# Fitting a nanobody to ribosomal protein uL22

The surface this nanobody covers on the bacterial large ribosomal subunit protein uL22 is mostly helical, with an adjoining loop, and mixes nonpolar, polar and charged side chains. All structures and outcomes here are computed predictions, and none is measured in an experiment.

Target sequence: MAARAIARFVRLGPRKVGRVLDLIRGKGILEAYQILKFTRRRATKAVENVLKSAVANTRTPGDEPNLYIAETYVGGGPVLKRMRPRAMGRAAIYKRKTCHIYIVVESRKVSARR

Starting nanobody: EVQLVESGGGVVQPGGSLRLSCAASGFTGSINLEYWYRQAAGIERELIASINSYGLTLYVDSVKGRFTISRDNSENTMYLQMNSLRAEDTGLYYCAALVRPRSTGKIWEYWGQGTLVTVSS

The two are predicted to dock like this:
């Protein structure tokens, strides 16, 4: 059984979020929470929040040891244009990237023998 | 209501050892992840160690090899063994836990009150 969560229009670039997602893809959720807590990056809190939402959507309290991150995905969102003052009375346009963060968690069956 | 209570703090000389305890009570679920933070005066809390219900531990580099986190599930108590203490380890030490109550299914983070560790010559 899979449960998922999406955060849309996150004001972070997809590359930075993707690097954090790579750290946790395929891991059990408990290990993933530990990894995220030790990761000092701007994108980490956003990823952690989406993971927490996906786990809550499983609606199976007590199953946490069997939950793992089956899928992660980051999609590009709208690019926001910003104007900043520059020397000599000129203004420059800077682009602020956004993204969408998607996480799926699943329960693995206990069949650890092979 | 979940309560976390730290103990074992005190004054110790550089190179000495202390063992901190974090006793948990008042919850209806399993504690899935626990960790220690520390806070020196005037700076933000620093995560230093964690343990999950599988027994997997993680540490920041500054304490690796000196600090050991462990857990006694029968007593719902987490420990932090601190060896080779340095003056830089002085601070207020907090335990924290992630708990998923059966009633809501949401993950909540709970904190203790802190225990003071002073390393001074």
């Amino acid at each position: 059984m899979a449960a998922r969560a999406i955060a849309r229009f996150v004001r972070l670039g997809p590359r930075k979020v993707g690097r954090v997602l790579d750290l946790i893809r395929g891991k059990g959720i408990l290990e993933a929470y530990q990894i995220l807590k030790f990761t000092r990056r701007r994108a980490t809190k956003a990823v952690e929040n989406v993971l927490k939402s996906a786990v809550a959507n499983t609606r199976t309290p007590g199953d946490e040891p069997n939950l793992y991150i089956a899928e992660t995905y980051v999609g590009g969102g709208p690019v926001l244009k910003r104007m900043r003052p520059r020397a000599m009375g000129r203004a420059a346009i800077y682009k602020r990237k956004t993204c969408h963060i998607y996480i799926v968690v699943e329960s693995r069956k206990v069949s650890a023998r092979r | 209501e979940v309560q976390l209570v730290e103990s074992g703090g005190g004054v110790v000389q550089p190179g000495g050892s202390l063992r901190l305890s974090c006793a948990a009570s008042g919850f209806t679920g399993s504690i899935n992840l626990e960790y220690w933070y520390r806070q020196a005066a005037g700076i933000e809390r620093e995560l230093i160690a964690s343990i999950n219900s599988y027994g997997l531990t993680l540490y920041v580099d500054s304490v690796k090899g000196r600090f050991t986190i462990s857990r006694d599930n029968s007593e719902n108590t987490m420990y932090l063994q601190m060896n080779s203490l340095r003056a830089e380890d002085t601070g207020l030490y907090y335990c924290a836990a992630l708990v998923r109550p059966r009633s809501t299914g949401k993950i909540w983070e709970y904190w203790g009150q802190g225990t003071l560790v002073t390393v001074s010559s």

One helical stretch of the target presents L30, E31, Y33, Q34, K37 and F38. Another carries K52, V55 and A56 toward the loop at T60 and P61, with E64 just beyond. The binder meets them with its three binding loops, CDR1 to CDR3, and part of its framework. Numbering is sequential along each chain and follows no antibody scheme.

Each step makes replacements in the reference, the best binder so far, which at first is the starting nanobody.

## Step 1: R100D

Problem: Is the target predicted to be held more firmly with R100D?

Solution: No, far less firmly. In the reference, CDR3's R100 forms a salt bridge with target E64, hydrogen-bonds to target T58 and the backbone of V55 and T60, and rests against target V55 and P61. The variant cannot be placed reliably. Aspartate is probably too short to span this site, and its charge may repel target E64.

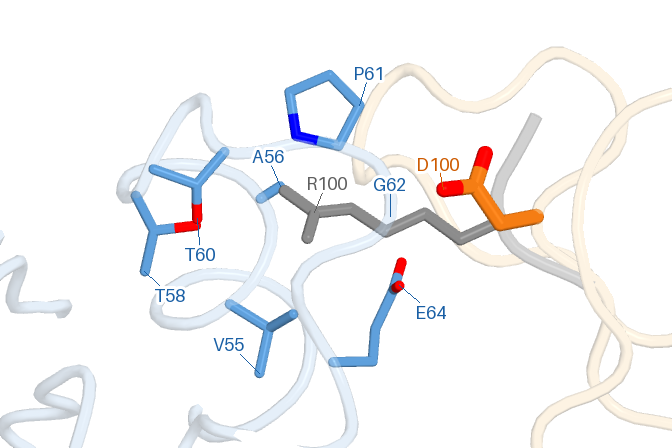
R100D beside target V55, T58, T60, P61 and E64, with the old side chain gray, the new one orange and target residues blue. Only one of the repeated predictions is pictured each time, with dashes for its possible hydrogen bonds; a bond that most other predictions lack is treated as absent in the text.

## Step 2: L33W+R100K+P101L

Problem: Say whether L33W+R100K+P101L raises predicted binding.

Solution: It doesn't; it lowers it sharply. CDR1's L33 normally lies against target Y33 and Q34, while in CDR3, R100 makes its polar network and P101 grazes target P61. No dependable bound arrangement emerges for the variant. Tryptophan may crowd the helix, and lysine offers fewer hydrogen bonds than arginine, but their effects cannot be separated.

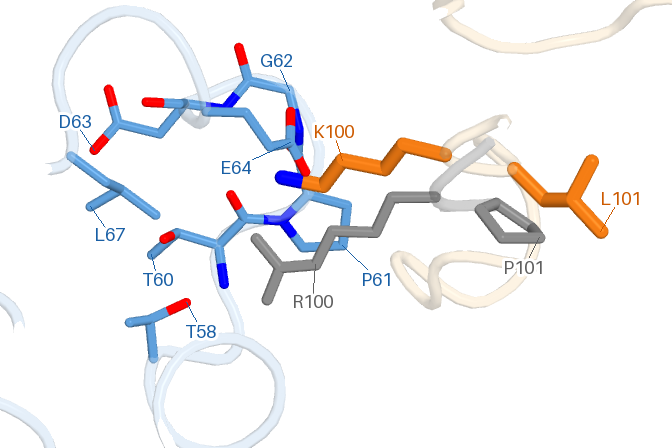
R100K+P101L near target T58, T60, P61 and E64, with the variant laid onto the reference pose.

## Step 3: Y35D

Problem: Is the Y35D variant predicted to bind less well than the reference?

Solution: Yes, much weaker binding is predicted. CDR1's Y35 leans on target K37, and with aspartate there the binder's placement becomes uncertain. An acid beside a lysine looks attractive, but lysine also has a long hydrocarbon stem, which a ring probably covers much better.

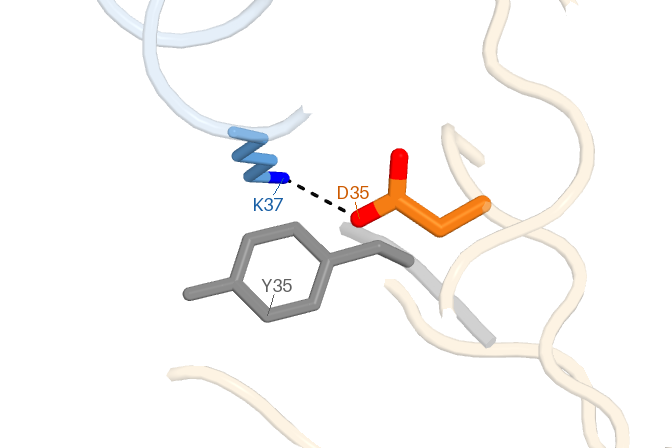
Y35D beside target K37.

## Step 4: N32L+L56R+L58V

Problem: Does N32L+L56R+L58V leave the target more firmly bound in the prediction?

Solution: Yes, more firmly, and this variant becomes the reference. In CDR1, L32 keeps asparagine's contacts with target L30 and E64 and adds target Y33, while binder L33 now reaches target K37. In CDR2, R56 keeps the backbone hydrogen bond to target Q34 and adds another bond to it, giving up leucine's contact with target E31. Binder V58 touches target Q34 and F38, as leucine does. A nonpolar residue at binder position 32 plausibly suits its neighbours, though no single replacement can take the credit.

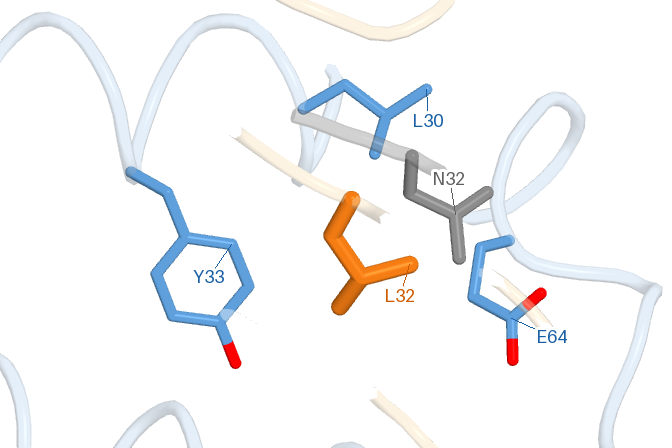
N32L among target L30, Y33 and E64.

## Step 5: L32Y+R56Y+V58R

Problem: Say whether L32Y+R56Y+V58R strengthens modelled binding.

Solution: It doesn't; it weakens it. Binder Y32 adds contact with target V55 and a hydrogen bond to target E64. Binder Y56 keeps only the backbone bond to target Q34, and R58 meets the same residues as valine. Meanwhile, binder R100 loses its packing against target V55 and its bonds to target T58 and T60. The larger ring at position 32 may intrude on space that CDR3 uses.

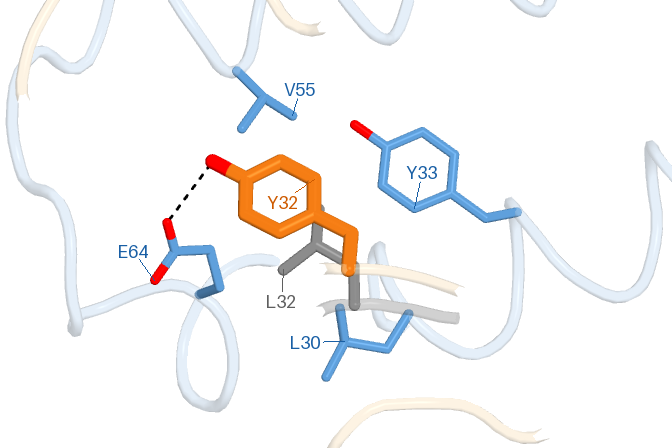
L32Y among target L30, Y33, V55 and E64.

## Step 6: R100W

Problem: Would one expect R100W to bind less well than the reference?

Solution: No; one would expect better binding, and R100W is carried forward. Arginine's salt bridge and hydrogen bonds disappear, and tryptophan lies against target V55, A56, T60, P61 and E64. Binder N52 gains contact with target L30, while binder I107 loses target Y33. Covering this partly nonpolar patch with a broad ring appears to be worth more than the polar network.

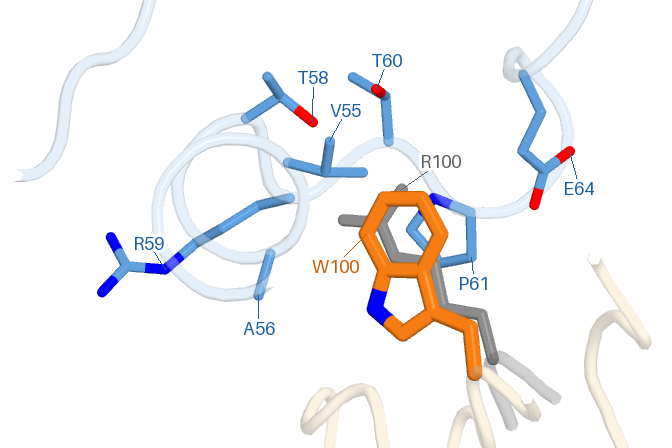
R100W against target V55, A56, T60, P61 and E64.

## Step 7: V58L+I107V

Problem: Is a firmer hold on the target predicted for V58L+I107V?

Solution: No, a looser one. Leucine at binder position 58 adds target Q34 to its contact with F38, and binder W100 gains target L67. In CDR3, shortening I107 to valine keeps target K52 and V55 but gives up A56. That lost coverage may matter, although either replacement could be responsible.

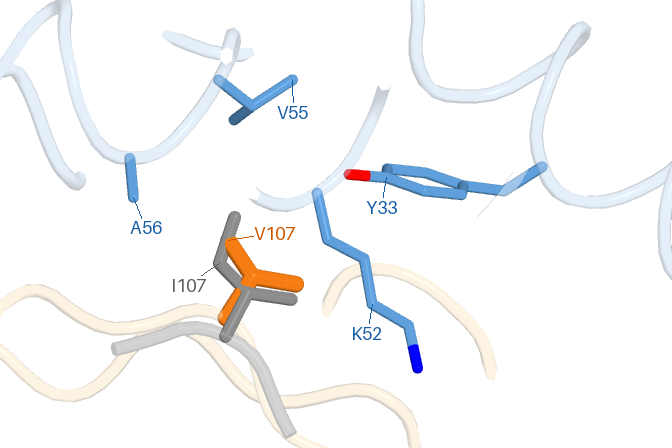
I107V near target Y33, K52, V55 and A56.

## Step 8: S53W

Problem: Say whether S53W raises computed affinity.

Solution: It doesn't; it lowers it. CDR2's S53 hardly reaches target L30, whereas tryptophan rests on target L30 and P65. Binder L98 also gains target K52. These added contacts do not explain the decline.

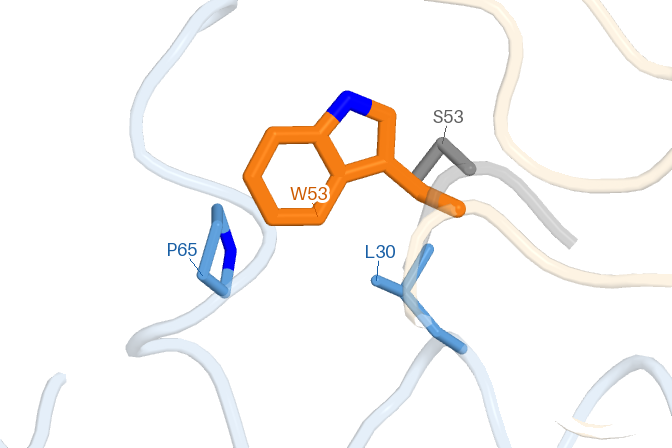
S53W beside target L30 and P65.

## Step 9: S30V+L33S+N52I

Problem: Is weaker binding predicted for S30V+L33S+N52I?

Solution: No, comparable binding is predicted, and the reference stays. In CDR1, V30 trades serine's hydrogen bond to target E64 for packing, and S33 gives up nearly all of leucine's contact with target Y33, Q34 and K37. In CDR2, I52 still touches target L30 and Q34 but cannot make asparagine's bond to the latter.

Elsewhere, binder R56 gains a salt bridge to target E31, binder W100 exchanges target E64 for L67, and binder Y35 loses a hydrogen bond to target K37. The gains and losses may cancel.

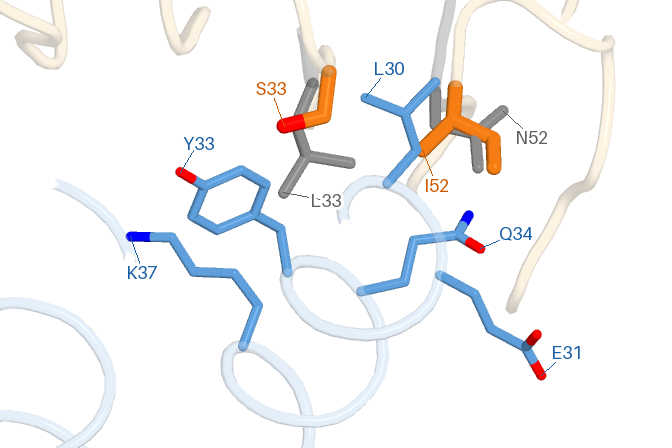
N52I+L33S near target L30, E31, Y33, Q34 and K37.

## Step 10: Y35W+Y54T

Problem: Is the target expected to be bound more firmly with Y35W+Y54T?

Solution: Yes, more firmly, and both replacements join the reference. Binder W35 lies against target K37 without tyrosine's hydrogen bond. In CDR2, T54 settles onto target L30, which Y54 only brushes, and binder N52 gains a hydrogen bond to that residue's backbone. The benefit could come from a wider ring over the lysine, a closer fit of CDR2, or both.

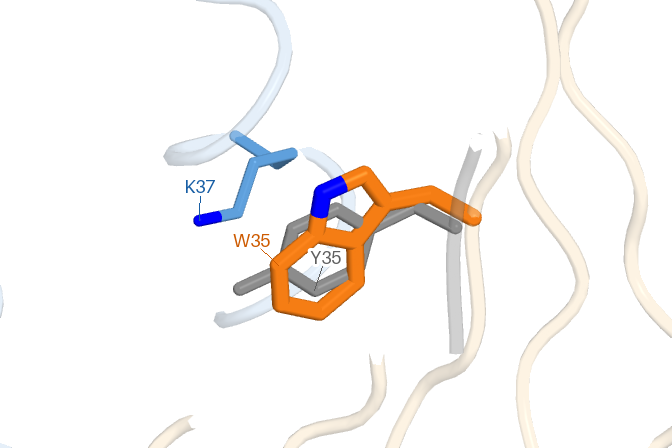
Y35W beside target K37.

## Step 11: R56S

Problem: Say whether R56S improves predicted binding.

Solution: It doesn't; predicted binding is flat, and the reference keeps R56. Serine loses arginine's contact with target E31 and one hydrogen bond to target Q34, and binder T54 slips off target L30. The backbone bond to target Q34 survives, suggesting that the long side chain contributes little overall.

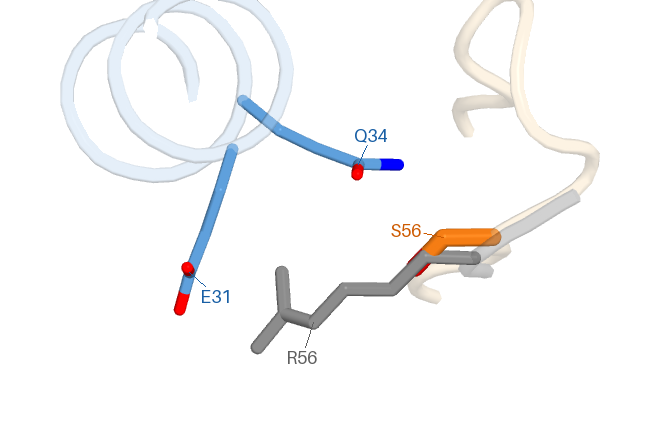
R56S beside target E31 and Q34.

## Step 12: L32Y+R56N

Problem: Would one expect L32Y+R56N to bind less well than the reference?

Solution: Yes, weaker binding is expected. Binder Y32 again adds target V55, and N56 retains just the backbone bond to target Q34. Binder S30 and N52 lose their bonds to the backbone of target G62 and L30, respectively, and binder T54 loses target L30. Since position 56 tolerates serine, the bulky tyrosine is the likelier cause, though it is not tested alone.

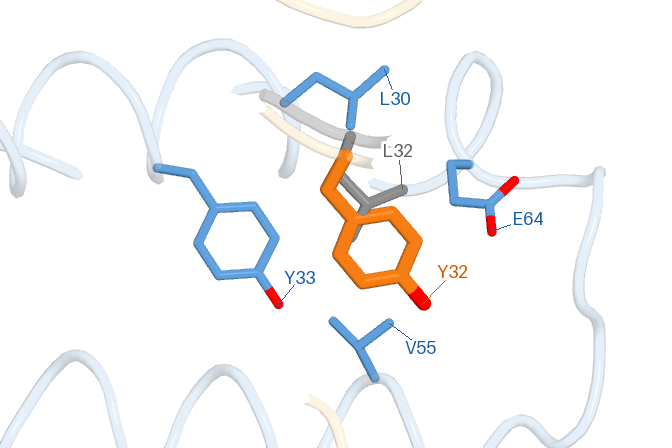
L32Y near target L30, Y33, V55 and E64.

## Step 13: S53L

Problem: Does S53L leave the target more firmly bound, as modelled?

Solution: No, about as firmly, so the reference keeps serine. Leucine turns a glancing contact with target L30 into packing against target L30 and P65. However, binder S30 loses its bond to target G62, and binder T54 and V58 lose target L30 and Q34, respectively. As with tryptophan, reaching target P65 from here brings no predicted advantage.

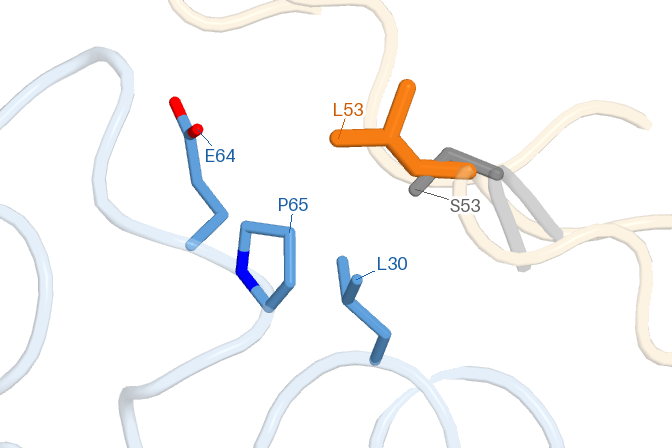
S53L near target L30, E64 and P65.

## Step 14: L32H+V58F

Problem: Say whether L32H+V58F raises predicted affinity.

Solution: It doesn't; it lowers it greatly. In the reference, binder L32 sits among target L30, Y33 and E64, and binder V58 against target Q34 and F38. The variant's position is too uncertain for contacts to be read. Histidine may be too polar for the first site, or phenylalanine too large for the second.

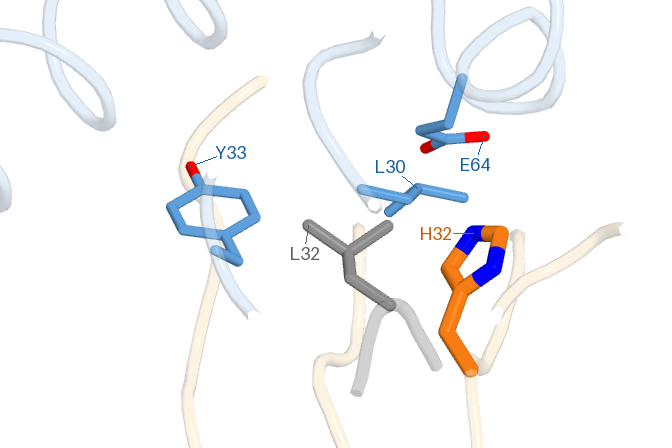
L32H near target L30, Y33 and E64.

## Step 15: S50R+G105L+I107A

Problem: Would one expect poorer binding from S50R+G105L+I107A?

Solution: Yes, far poorer binding is expected. In the reference, CDR2's S50 hydrogen-bonds to target Q34 and touches target F38. In CDR3, G105 skims target A56, and I107 covers target K52 and V55. The variant yields no trustworthy complex. Arginine may not fit where serine sits, and alanine offers less nonpolar surface than isoleucine, but the cause is unresolved.

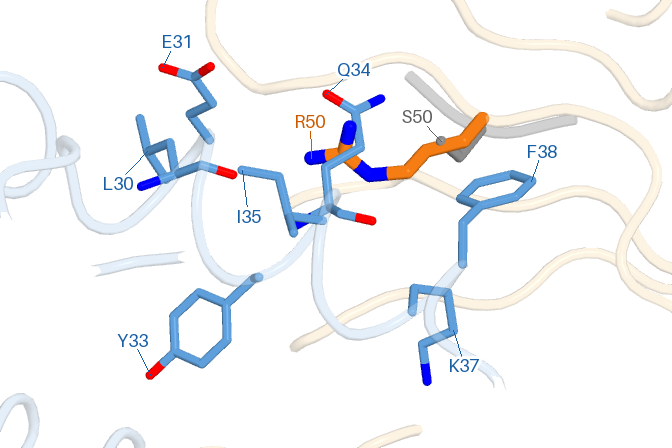
S50R near target Q34, K37 and F38, with the variant laid onto the reference pose.

## Step 16: E109Q

Problem: Is the target predicted to be held more tightly with E109Q?

Solution: No, much less tightly. CDR3's E109 forms a salt bridge with target K37, although it also sits near the like charge of target E48. Glutamine finds no lasting partner, the binder shifts, and its N52 and T54 lose a backbone bond and a packing contact at target L30. Because the two side chains are similar in size, the charge probably helps hold the binder in place.

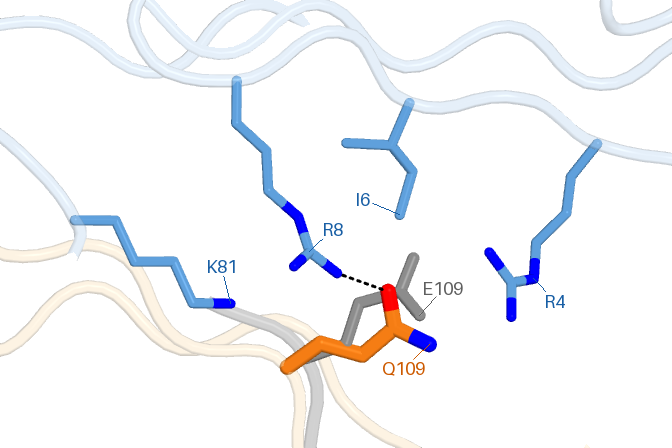
E109Q with target R4, I6, R8 and K81, with the old binder laid onto the new pose.

## Step 17: V58R+W100R+R102P

Problem: Say whether V58R+W100R+R102P increases computed binding.

Solution: It doesn't; it reduces it steeply. Binder R58 adds a salt bridge to target E31, and R100 restores the one to target E64, along with hydrogen bonds to target V55 and T58. Yet tryptophan's coverage of target A56 and T60 is gone, and CDR3's P102 scarcely meets target P61, on which R102 rests. Binder L32 and L33 also lose target Y33 and K37, respectively. The new salt bridges apparently fail to repay the lost packing, consistent with step 6.

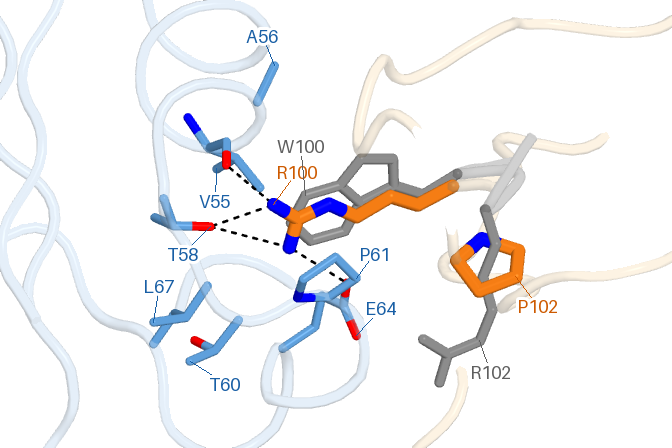
W100R+R102P near target V55, A56, T58, T60, P61 and E64.

## Step 18: S50F

Problem: Would one expect S50F to bind less well than the reference?

Solution: Yes, much weaker binding is expected. Phenylalanine keeps contact with target F38 and adds target K37, but forfeits serine's hydrogen bond to target Q34. The binder's framework residue L47 loses both target K37 and F38, and binder N52 loses its bond to the backbone of target L30. The ring seems to displace a neighbour that already covers this surface.

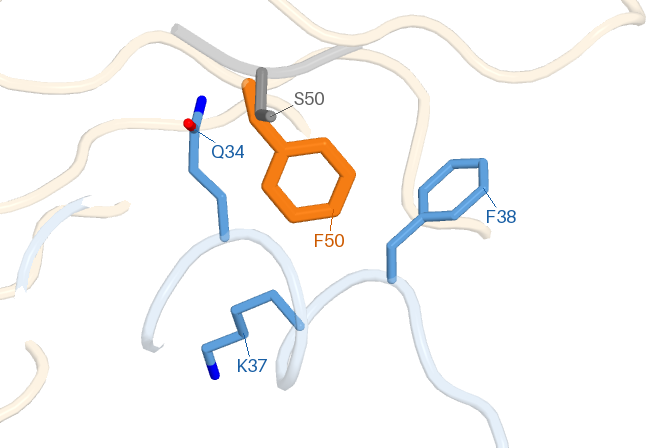
S50F beside target Q34, K37 and F38.

## The resulting design and what the target wants

The best design in the series carries N32L+Y35W+Y54T+L56R+L58V+R100W, from steps 4, 6 and 10. It is predicted to bind far better than the starting nanobody, and its interface is modelled with confidence.

Final sequence: EVQLVESGGGVVQPGGSLRLSCAASGFTGSILLEWWYRQAAGIERELIASINSTGRTVYVDSVKGRFTISRDNSENTMYLQMNSLRAEDTGLYYCAALVWPRSTGKIWEYWGQGTLVTVSS

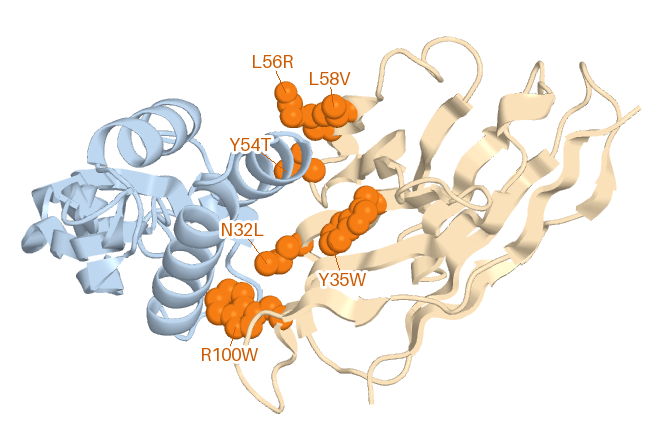
The whole final complex, with the target pale blue, the binder pale orange and side chains that differ from the start as orange spheres.

The predictions favor tryptophan at binder position 100, spread over target V55, A56 and the adjoining loop. Around target K37, they favor an aromatic ring at binder position 35 and a negative charge at 109. At binder position 50 they favor a small, polar serine, which bonds to target Q34 and leaves room for framework L47. Single replacements support each of these preferences.

Combined replacements point, less certainly, to aliphatic side chains on the binder: leucine at 32 against target L30 and Y33, valine at 58 against target F38, and isoleucine at 107 against target K52 and V55. Threonine at binder position 54 accompanies closer contact with target L30. Binder position 56 accepts arginine or serine, probably because its backbone bonds to target Q34 either way.

The predictions disfavor aspartate at binder positions 35 and 100, loss of the charge at 109, bulk at 50, tryptophan at 53 and probably rings at 32. They often give no reward for an extra contact or salt bridge, especially when neighbouring residues lose their own contacts in exchange.